# Shaping a nanobody against a nucleotide pyrophosphohydrolase

An aspartate on a target loop sits amid hydrogen bonds from the starting nanobody's CDR2. It belongs to the (deoxy)nucleoside triphosphate pyrophosphohydrolase of Ignavigranum ruoffiae, which also presents a leucine-bearing loop and an aromatic patch.

Target sequence: MFIKTINVVAAAIYNDRDQILCFQRGPGRSLAGLWEFPGGKIDPGESQKEALIREIKEELKAELIISQYIGEAAYDYDFGRVEMKLYSATITDNQYQLTEHLQAKWVDRSQLMSLDWAPVDIPLAQELMTKKNL

Starting nanobody: EVQLVESGGGLVQPGGSLRLSCAASGFDFSLYAMSWVRQAPGKGLEWVADILHISLQTYYVDSVKGRFTISRDNAKKSLYLQMNSLRAEDTAVYYCARAAVPPGGDPIIDHRGQGTLVTVSS

Backbone model:
Amino acid sequence: MFIKTINVVAAAIYNDRDQILCFQRGPGRSLAGLWEFPGGKIDPGESQKEALIREIKEELKAELIISQYIGEAAYDYDFGRVEMKLYSATITDNQYQLTEHLQAKWVDRSQLMSLDWAPVDIPLAQELMTKKNL
Amino acid sequence: EVQLVESGGGLVQPGGSLRLSCAASGFDFSLYAMSWVRQAPGKGLEWVADILHISLQTYYVDSVKGRFTISRDNAKKSLYLQMNSLRAEDTAVYYCARAAVPPGGDPIIDHRGQGTLVTVSS
């Protein structure tokens, strides 16, 4: 019996107005329009932070400055288990360029649950709403 | 513990209408996007329609646009599919589905019901 676990890291990108930069999944046949935190898989030999910096550079063309660990969530799929760790972070000059997402939006932290989150992101978005320090 | 129970299928003539219902339990329905998917005899699953949980934005496969309407009632934990102008090619088992979206991946169905058969025949 084989159980595959995929480790993913993601960023909750902040600004100085206590807003989170949230990303909408690009177009597809189904479930386009769900929101997610940007990130990706950890490659062999990478630390979590190395993977996160690489993924944000690839997806957003942005320089990520990681602050602290926020939490983790897991979701069981037919192909295996996905474990996702979320870090708070900033990006240099708040500059980014979308490469695969449909749009991005700065959202007040108190209003995060107004978005259509993908399932694995839901508990992380909820936790982020109550976090005192970023 | 997630349960999805479809109903409302049946035999209908081409051009007719049916309304499918799905009762959901065992999870917070209001936090999940929901889908109708169908499987014609001997075919794979086809995504038919999606509805998001906050914005209530909808998406349809091209073959049903203008004929099918997906809707939901979060208070009743129910999902609906109004099917009008039915055609023989709409014959399929219809499933109420909760989809998951893996990070960086395509949507997959993480739960579905047992389905309800829709037969469109003269």
């Amino acid at each position: 019996m084989f159980i595959k676990t995929i480790n993913v890291v993601a960023a909750a990108i902040y600004n100085d107005r206590d807003q989170i930069l949230c990303f909408q999944r690009g177009p597809g046949r189904s479930l386009a329009g769900l929101w997610e935190f940007p990130g990706g898989k950890i490659d062999p030999g990478e630390s979590q932070k190395e993977a996160l910096i690489r993924e944000i550079k690839e997806e957003l063309k942005a320089e990520l400055i990681i602050s602290q660990y926020i939490g983790e969530a897991a979701y069981d799929y037919d192909f295996g288990r996905v474990e996702m760790k979320l870090y708070s972070a900033t990006i240099t000059d708040n500059q980014y360029q979308l490469t695969e997402h449909l749009q991005a939006k700065w959202v007040d932290r108190s209003q995060l649950m107004s978005l259509d989150w993908a399932p694995v992101d839901i508990p992380l978005a909820q936790e982020l709403m109550t976090k005192k320090n970023l | 513990e997630v349960q999805l129970v479809e109903s409302g299928g049946g035999l209908v003539q081409p051009g007719g209408s049916l309304r499918l219902s799905c009762a959901a339990s065992g999870f917070d329905f209001s936090l999940y996007a929901m889908s109708w998917v169908r499987q014609a005899p001997g075919k794979g699953l086809e995504w038919v329609a999606d509805i998001l949980h906050i914005s209530l934005q909808t998406y349809y496969v091209d073959s049903v646009k203008g004929r099918f309407t997906i809707s939901r009632d979060n208070a009743k934990k129910s999902l609906y599919l109004q099917m009008n102008s039915l055609r023989a090619e709409d014959t399929a088992v219809y499933y109420c589905a909760r989809a998951a979206v893996p990070p960086g991946g395509d949507p997959i169905i993480d739960h579905r019901g047992q389905g309800t058969l829709v037969t469109v025949s003269s």

All structures and binding changes here are computed, not measured, and reflect how a structure prediction model rates each variant's interface. Each mutant carries one or two swaps and is compared with the reference, the best design so far. Numbering runs sequentially along each chain, without an antibody scheme, and swaps are always in the binder.

## The leucine loop and the aromatic patch

Q: What do D50F in CDR2 and D110T in CDR3 do together?

A: They are expected to reduce affinity greatly. In the reference, binder D50 rests against target S30 and L31 and hydrogen-bonds to the latter's backbone, while binder D110 bonds to target Y75. The mutant cannot be placed reliably, so its contacts are unknown and neither swap takes the blame alone.

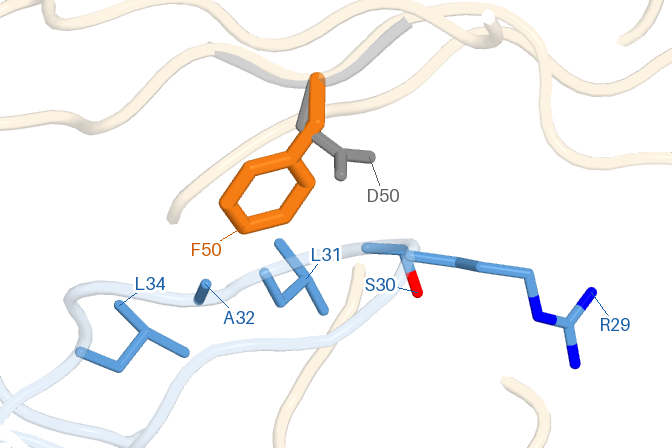
D50F, overlaid on the earlier pose near target S30 and L31, with the old side chain gray, the new one orange and target residues blue. These views use one predicted model apiece and draw its polar contacts as dashes; the text goes by what most predictions agree on, which may be fewer bonds.

Q: How does I108W in CDR3 fare?

A: It is expected to reduce affinity. Binder I108 lies against target Y77 and F79, whereas tryptophan keeps only F79. The larger ring may fit this aromatic pair less well.

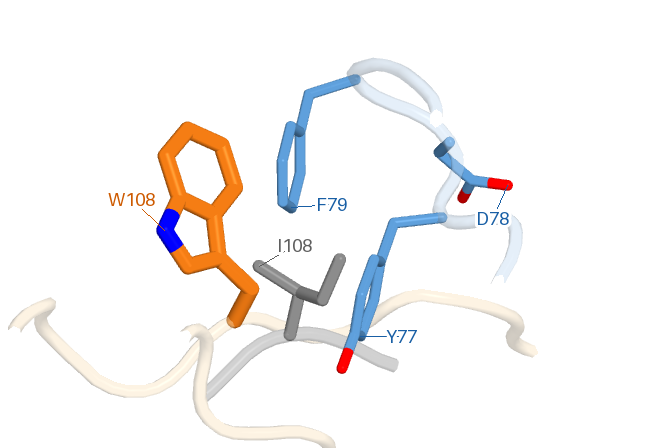
I108W beside target Y77, D78 and F79.

Q: What about D50H in CDR2 with P102Y in CDR3?

A: Predicted affinity is essentially unchanged, so the reference stays. Histidine shifts the backbone hydrogen bond from target L31 to A32. Tyrosine gives up proline's contacts with target Y77 and F79 and reaches I6, V8, K41 and V82. Other contacts come and go, so gains and losses may cancel.

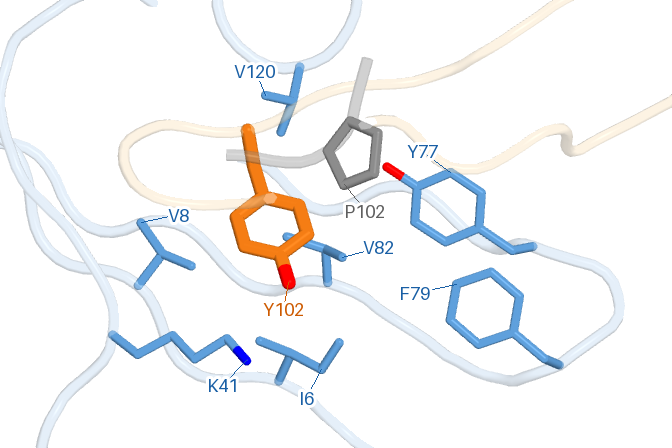
P102Y among target I6, V8, K41, Y77, F79 and V82.

Q: What follows from V101K and P103V in CDR3?

A: A large reduction in affinity is expected. Binder V101 normally touches target R25, L31 and L34, and binder P103 meets target V8, V82 and V120. No dependable arrangement emerges for the mutant. Lysine may sit poorly among leucines and an arginine, but its effect is not isolated.

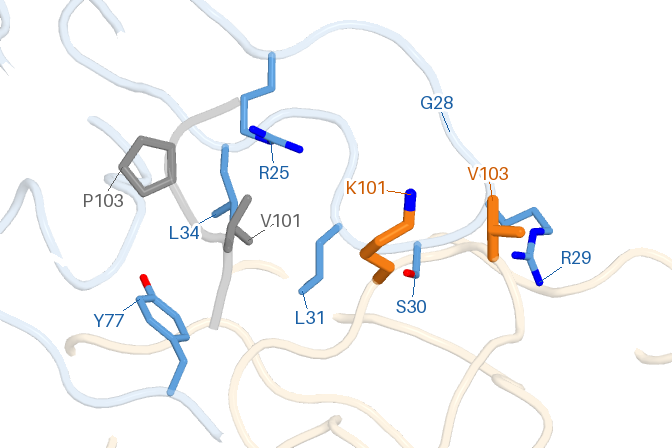
V101K and P103V, overlaid on the earlier pose near target R25, L31, L34 and Y77.

Q: How do D50S in CDR2 and A99V in CDR3 affect binding?

A: They are expected to enhance affinity, and both enter the reference. Serine bonds to the backbone of target S30 instead of L31. Binder position 99 leaves target L31 and only grazes L34 and P119, while binder V101 loses target R25. A small, neutral residue at 50 may suit this loop, though either swap could be responsible.

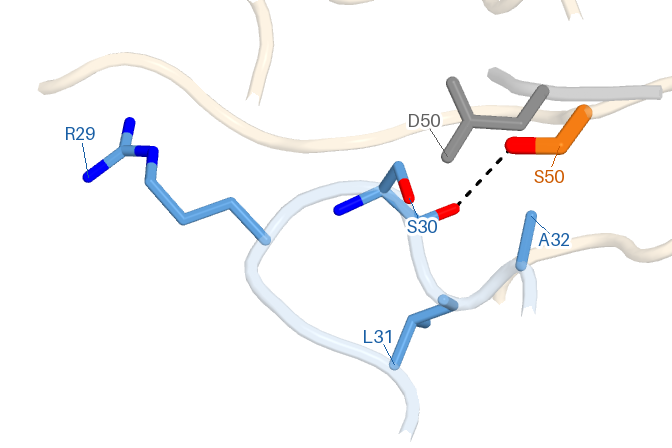
D50S beside target R29, S30, L31 and A32.

## The strand surface and the aspartate loop

Q: What does P103V do alone?

A: This swap is expected to reduce affinity. Binder P103 now contacts target V8, F79 and V82, and valine retains only V8. Proline's ring probably shapes CDR3 to fit this surface. The steeper fall alongside V101K suggests that lysine added harm, although the reference differed.

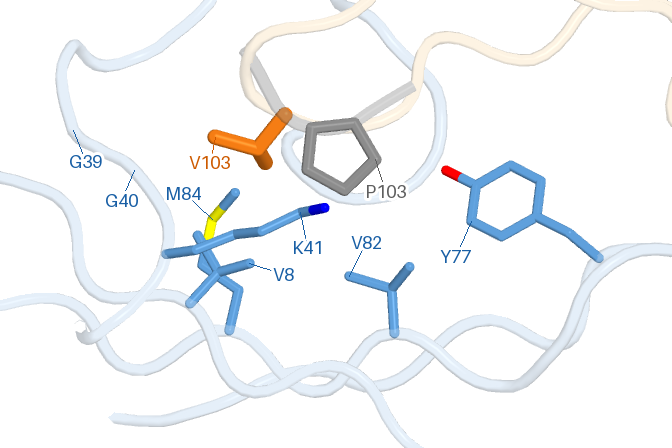
P103V near target V8, K41, Y77, V82 and M84.

Q: And I54R in CDR2?

A: Enhanced affinity is expected, and the swap is carried forward. Arginine keeps isoleucine's contacts with target S114 and D116, including the backbone bond to that aspartate, and adds a hydrogen bond to the backbone of target M113. Its length and polar tip plausibly provide the reach. New contacts elsewhere, such as binder L52 with target A32, may contribute.

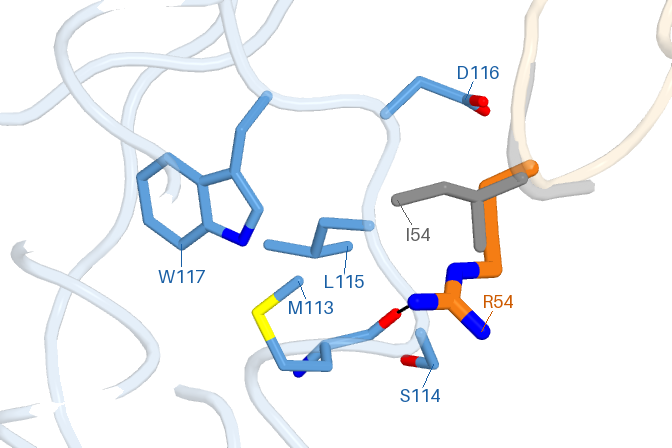
I54R alongside target M113 through W117.

## Around target D78 and D116

Q: What happens with P107L and D110Q in CDR3?

A: Together they are expected to reduce affinity sharply. In the reference, binder P107 touches target R25 and L34, and binder D110 lies against the similarly charged target D78. The mutant's position is too uncertain to show new contacts. Losing proline could loosen the loop, but the swaps cannot be separated.

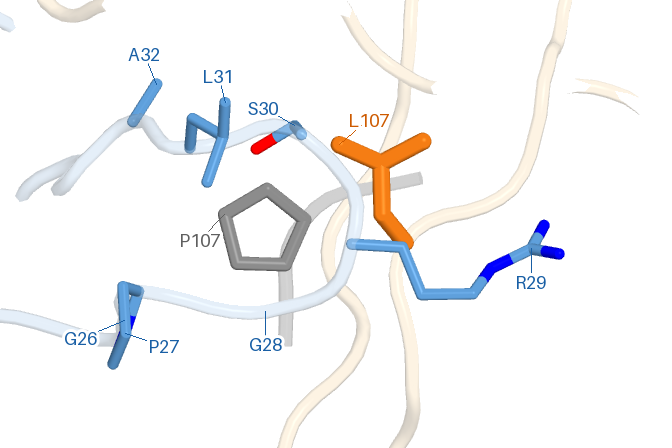
P107L, overlaid on the earlier pose beside target G26 through A32.

Q: What is the effect of H53K with R54V in CDR2?

A: The pair is expected to reduce affinity greatly, and the model settles on no trustworthy complex. Both original residues use their backbones to bond with target D116. Binder H53 also bonds to the backbone of target W117, and binder R54 to that of target M113. Valine's side chain cannot hydrogen-bond, which may explain part of the loss.

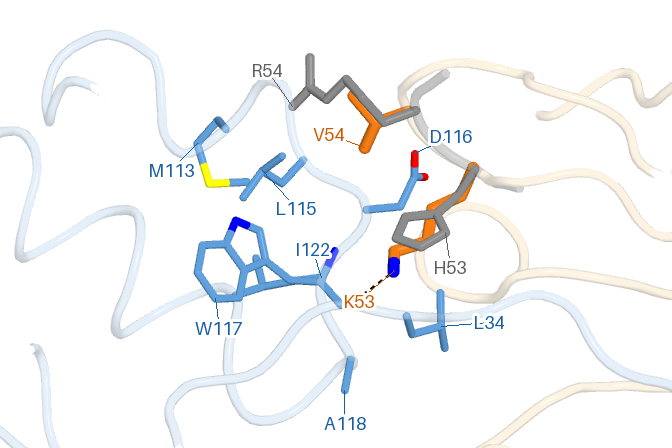
H53K and R54V near target M113, D116 and W117.

Q: How does CDR3 respond to G104E and D110A?

A: Affinity is expected to be much reduced. Binder G104 only brushes target R25 and E100, and binder D110 neighbors target D78. The mutant has no reliable placement. Removing a like charge looks helpful on paper, but any benefit is invisible in this pair.

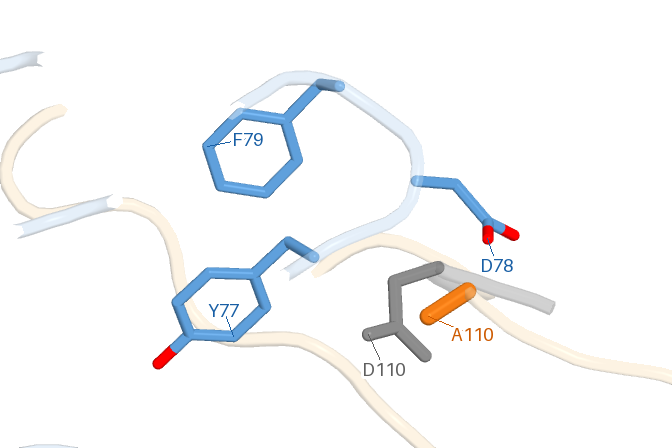
D110A beside target Y77, D78 and F79.

Q: What about S55G in CDR2 with D110N in CDR3?

A: A steep reduction in affinity is expected, with the binding geometry unresolved. Binder S55 bonds to target D116 through both backbone and side chain, and glycine removes the hydroxyl. Asparagine keeps roughly the shape of binder D110 beside target D78, without its charge. Either loss could matter.

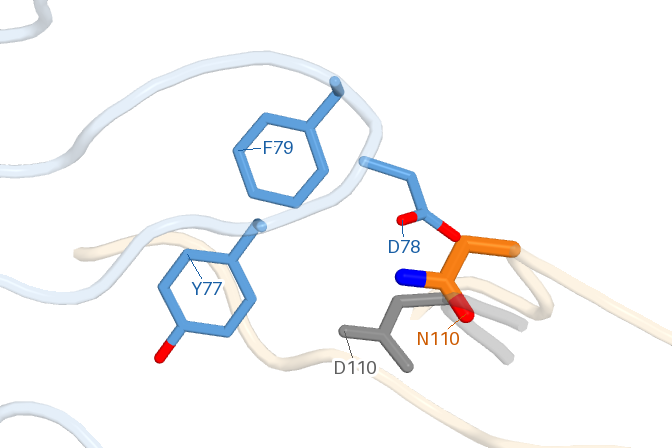
D110N near target Y77, D78 and F79.

Q: What does D110I do by itself?

A: It is expected to reduce affinity greatly, leaving no credible docking arrangement. The aspartate's contact with target D78 does not explain this. Every mutant replacing binder D110 fares similarly, so it may support CDR3's conformation, although only this one isolates the position.

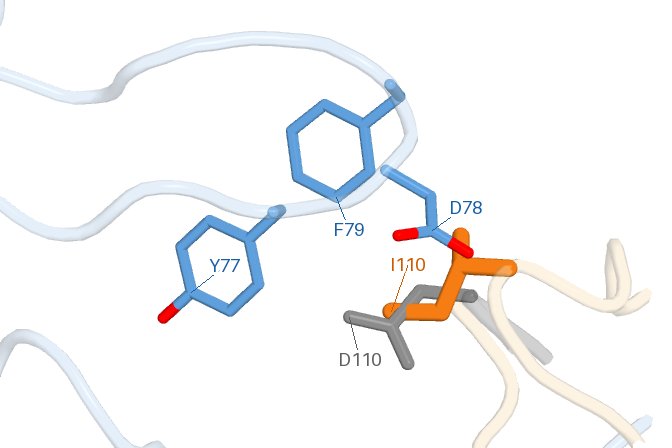
D110I, overlaid on the earlier pose by target Y77, D78 and F79.

## Along target L31 to L34

Q: What comes of L52D and Y59N in CDR2?

A: They are expected to reduce affinity severely. Binder L52 sits against target A32 and D116, and binder Y59 against target L31 and A32. The mutant's contacts cannot be trusted, but a new negative charge beside target D116 could be repulsive.

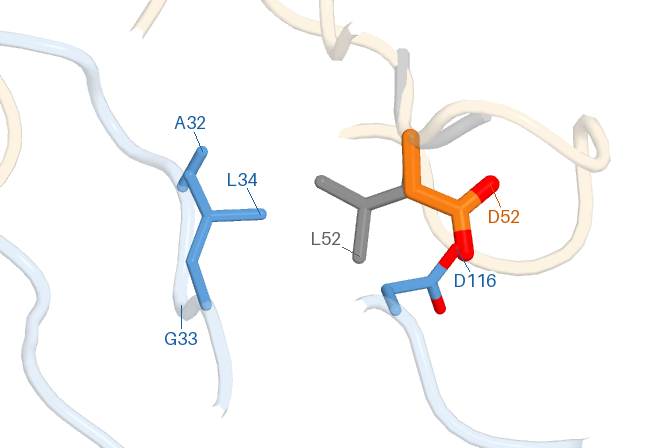
L52D, overlaid on the earlier pose near target A32, G33, L34 and D116.

Q: How does V101L in CDR3 fare?

A: It is expected to enhance affinity and joins the reference. Valine by now touches target R25, L34 and A118, and leucine keeps these while reaching E36. The longer nonpolar side chain probably fills the space better, even though binder P103 loses target K41 and binder D106 loses a bond to target G26.

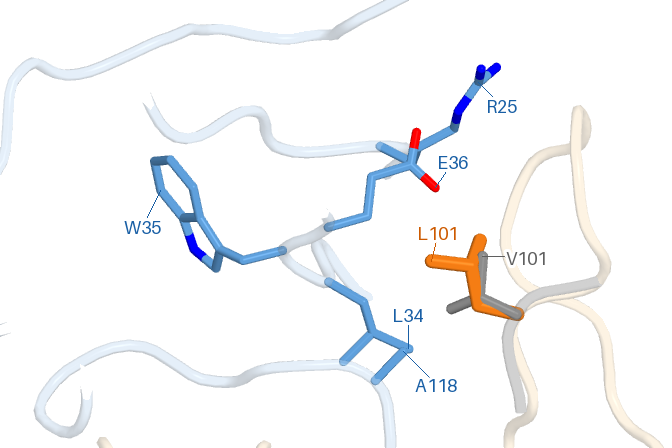
V101L among target R25, L34, E36 and A118.

Q: What results from Y59N in CDR2 with G104M in CDR3?

A: This pair is expected to enhance affinity, and both swaps are kept. Asparagine gives up tyrosine's contact with target A32 but stays against target L31 and bonds to its backbone. Methionine reaches target K41, where glycine only skimmed target R25 and E100. Binder R54 loses some packing against target M113. Neither swap earns sole credit, but tolerance of Y59N here points to L52D as the earlier problem.

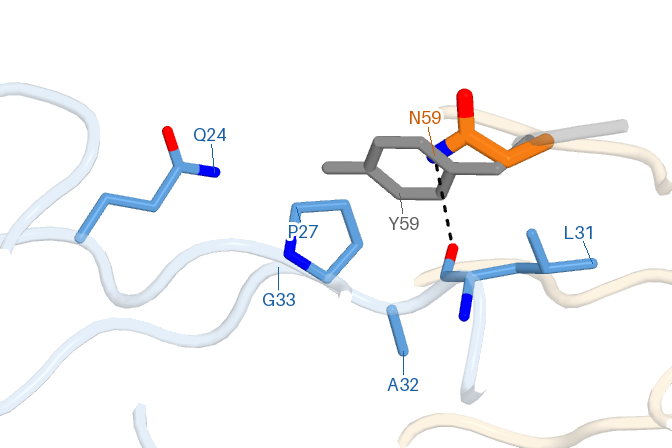
Y59N near target P27, L31, A32 and G33.

## The whole interface

The best design combines D50S, I54R, Y59N, A99V, V101L and G104M. It is expected to enhance affinity greatly over the start, and its interface is modelled with confidence.

Final nanobody: EVQLVESGGGLVQPGGSLRLSCAASGFDFSLYAMSWVRQAPGKGLEWVASILHRSLQTNYVDSVKGRFTISRDNAKKSLYLQMNSLRAEDTAVYYCARVALPPMGDPIIDHRGQGTLVTVSS

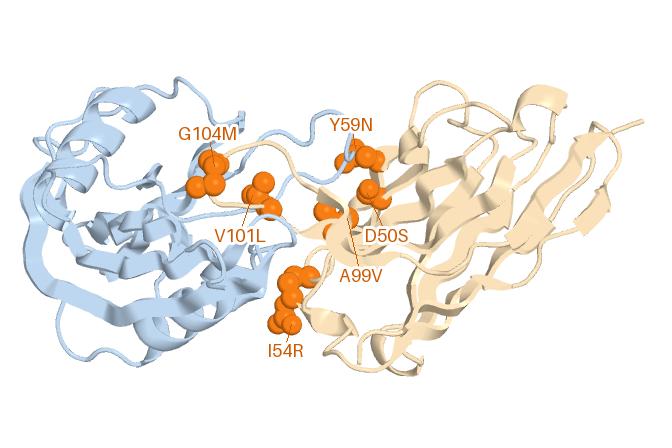
The final complex, with the target pale blue, the binder pale orange and side chains that differ from the start as orange spheres.

Around target D116, the predictions favor a CDR2 with nonpolar L52 and hydrogen-bonding H53, R54 and S55, the arginine reaching the backbone of target M113. Beside target L31 and A32, they favor neutral polar residues at binder 50 and 59, though each arrived with a partner swap.

In CDR3, they favor leucine at 101 against target L34 and A118, proline at 103 against target V8 and V82, and isoleucine at 108 against target Y77. Binder V99 and M104 are accommodated, without separate evidence of benefit. Binder D110, which bonds to target Y75 in the final model, is best retained.

The predictions argue against tryptophan at binder 108, valine at 103 and replacing D110. Less certainly, because the evidence comes from paired swaps, they disfavor charge at binder 52 or 101, phenylalanine at 50, leucine at 107, and removing the side-chain hydrogen bonds around target D116.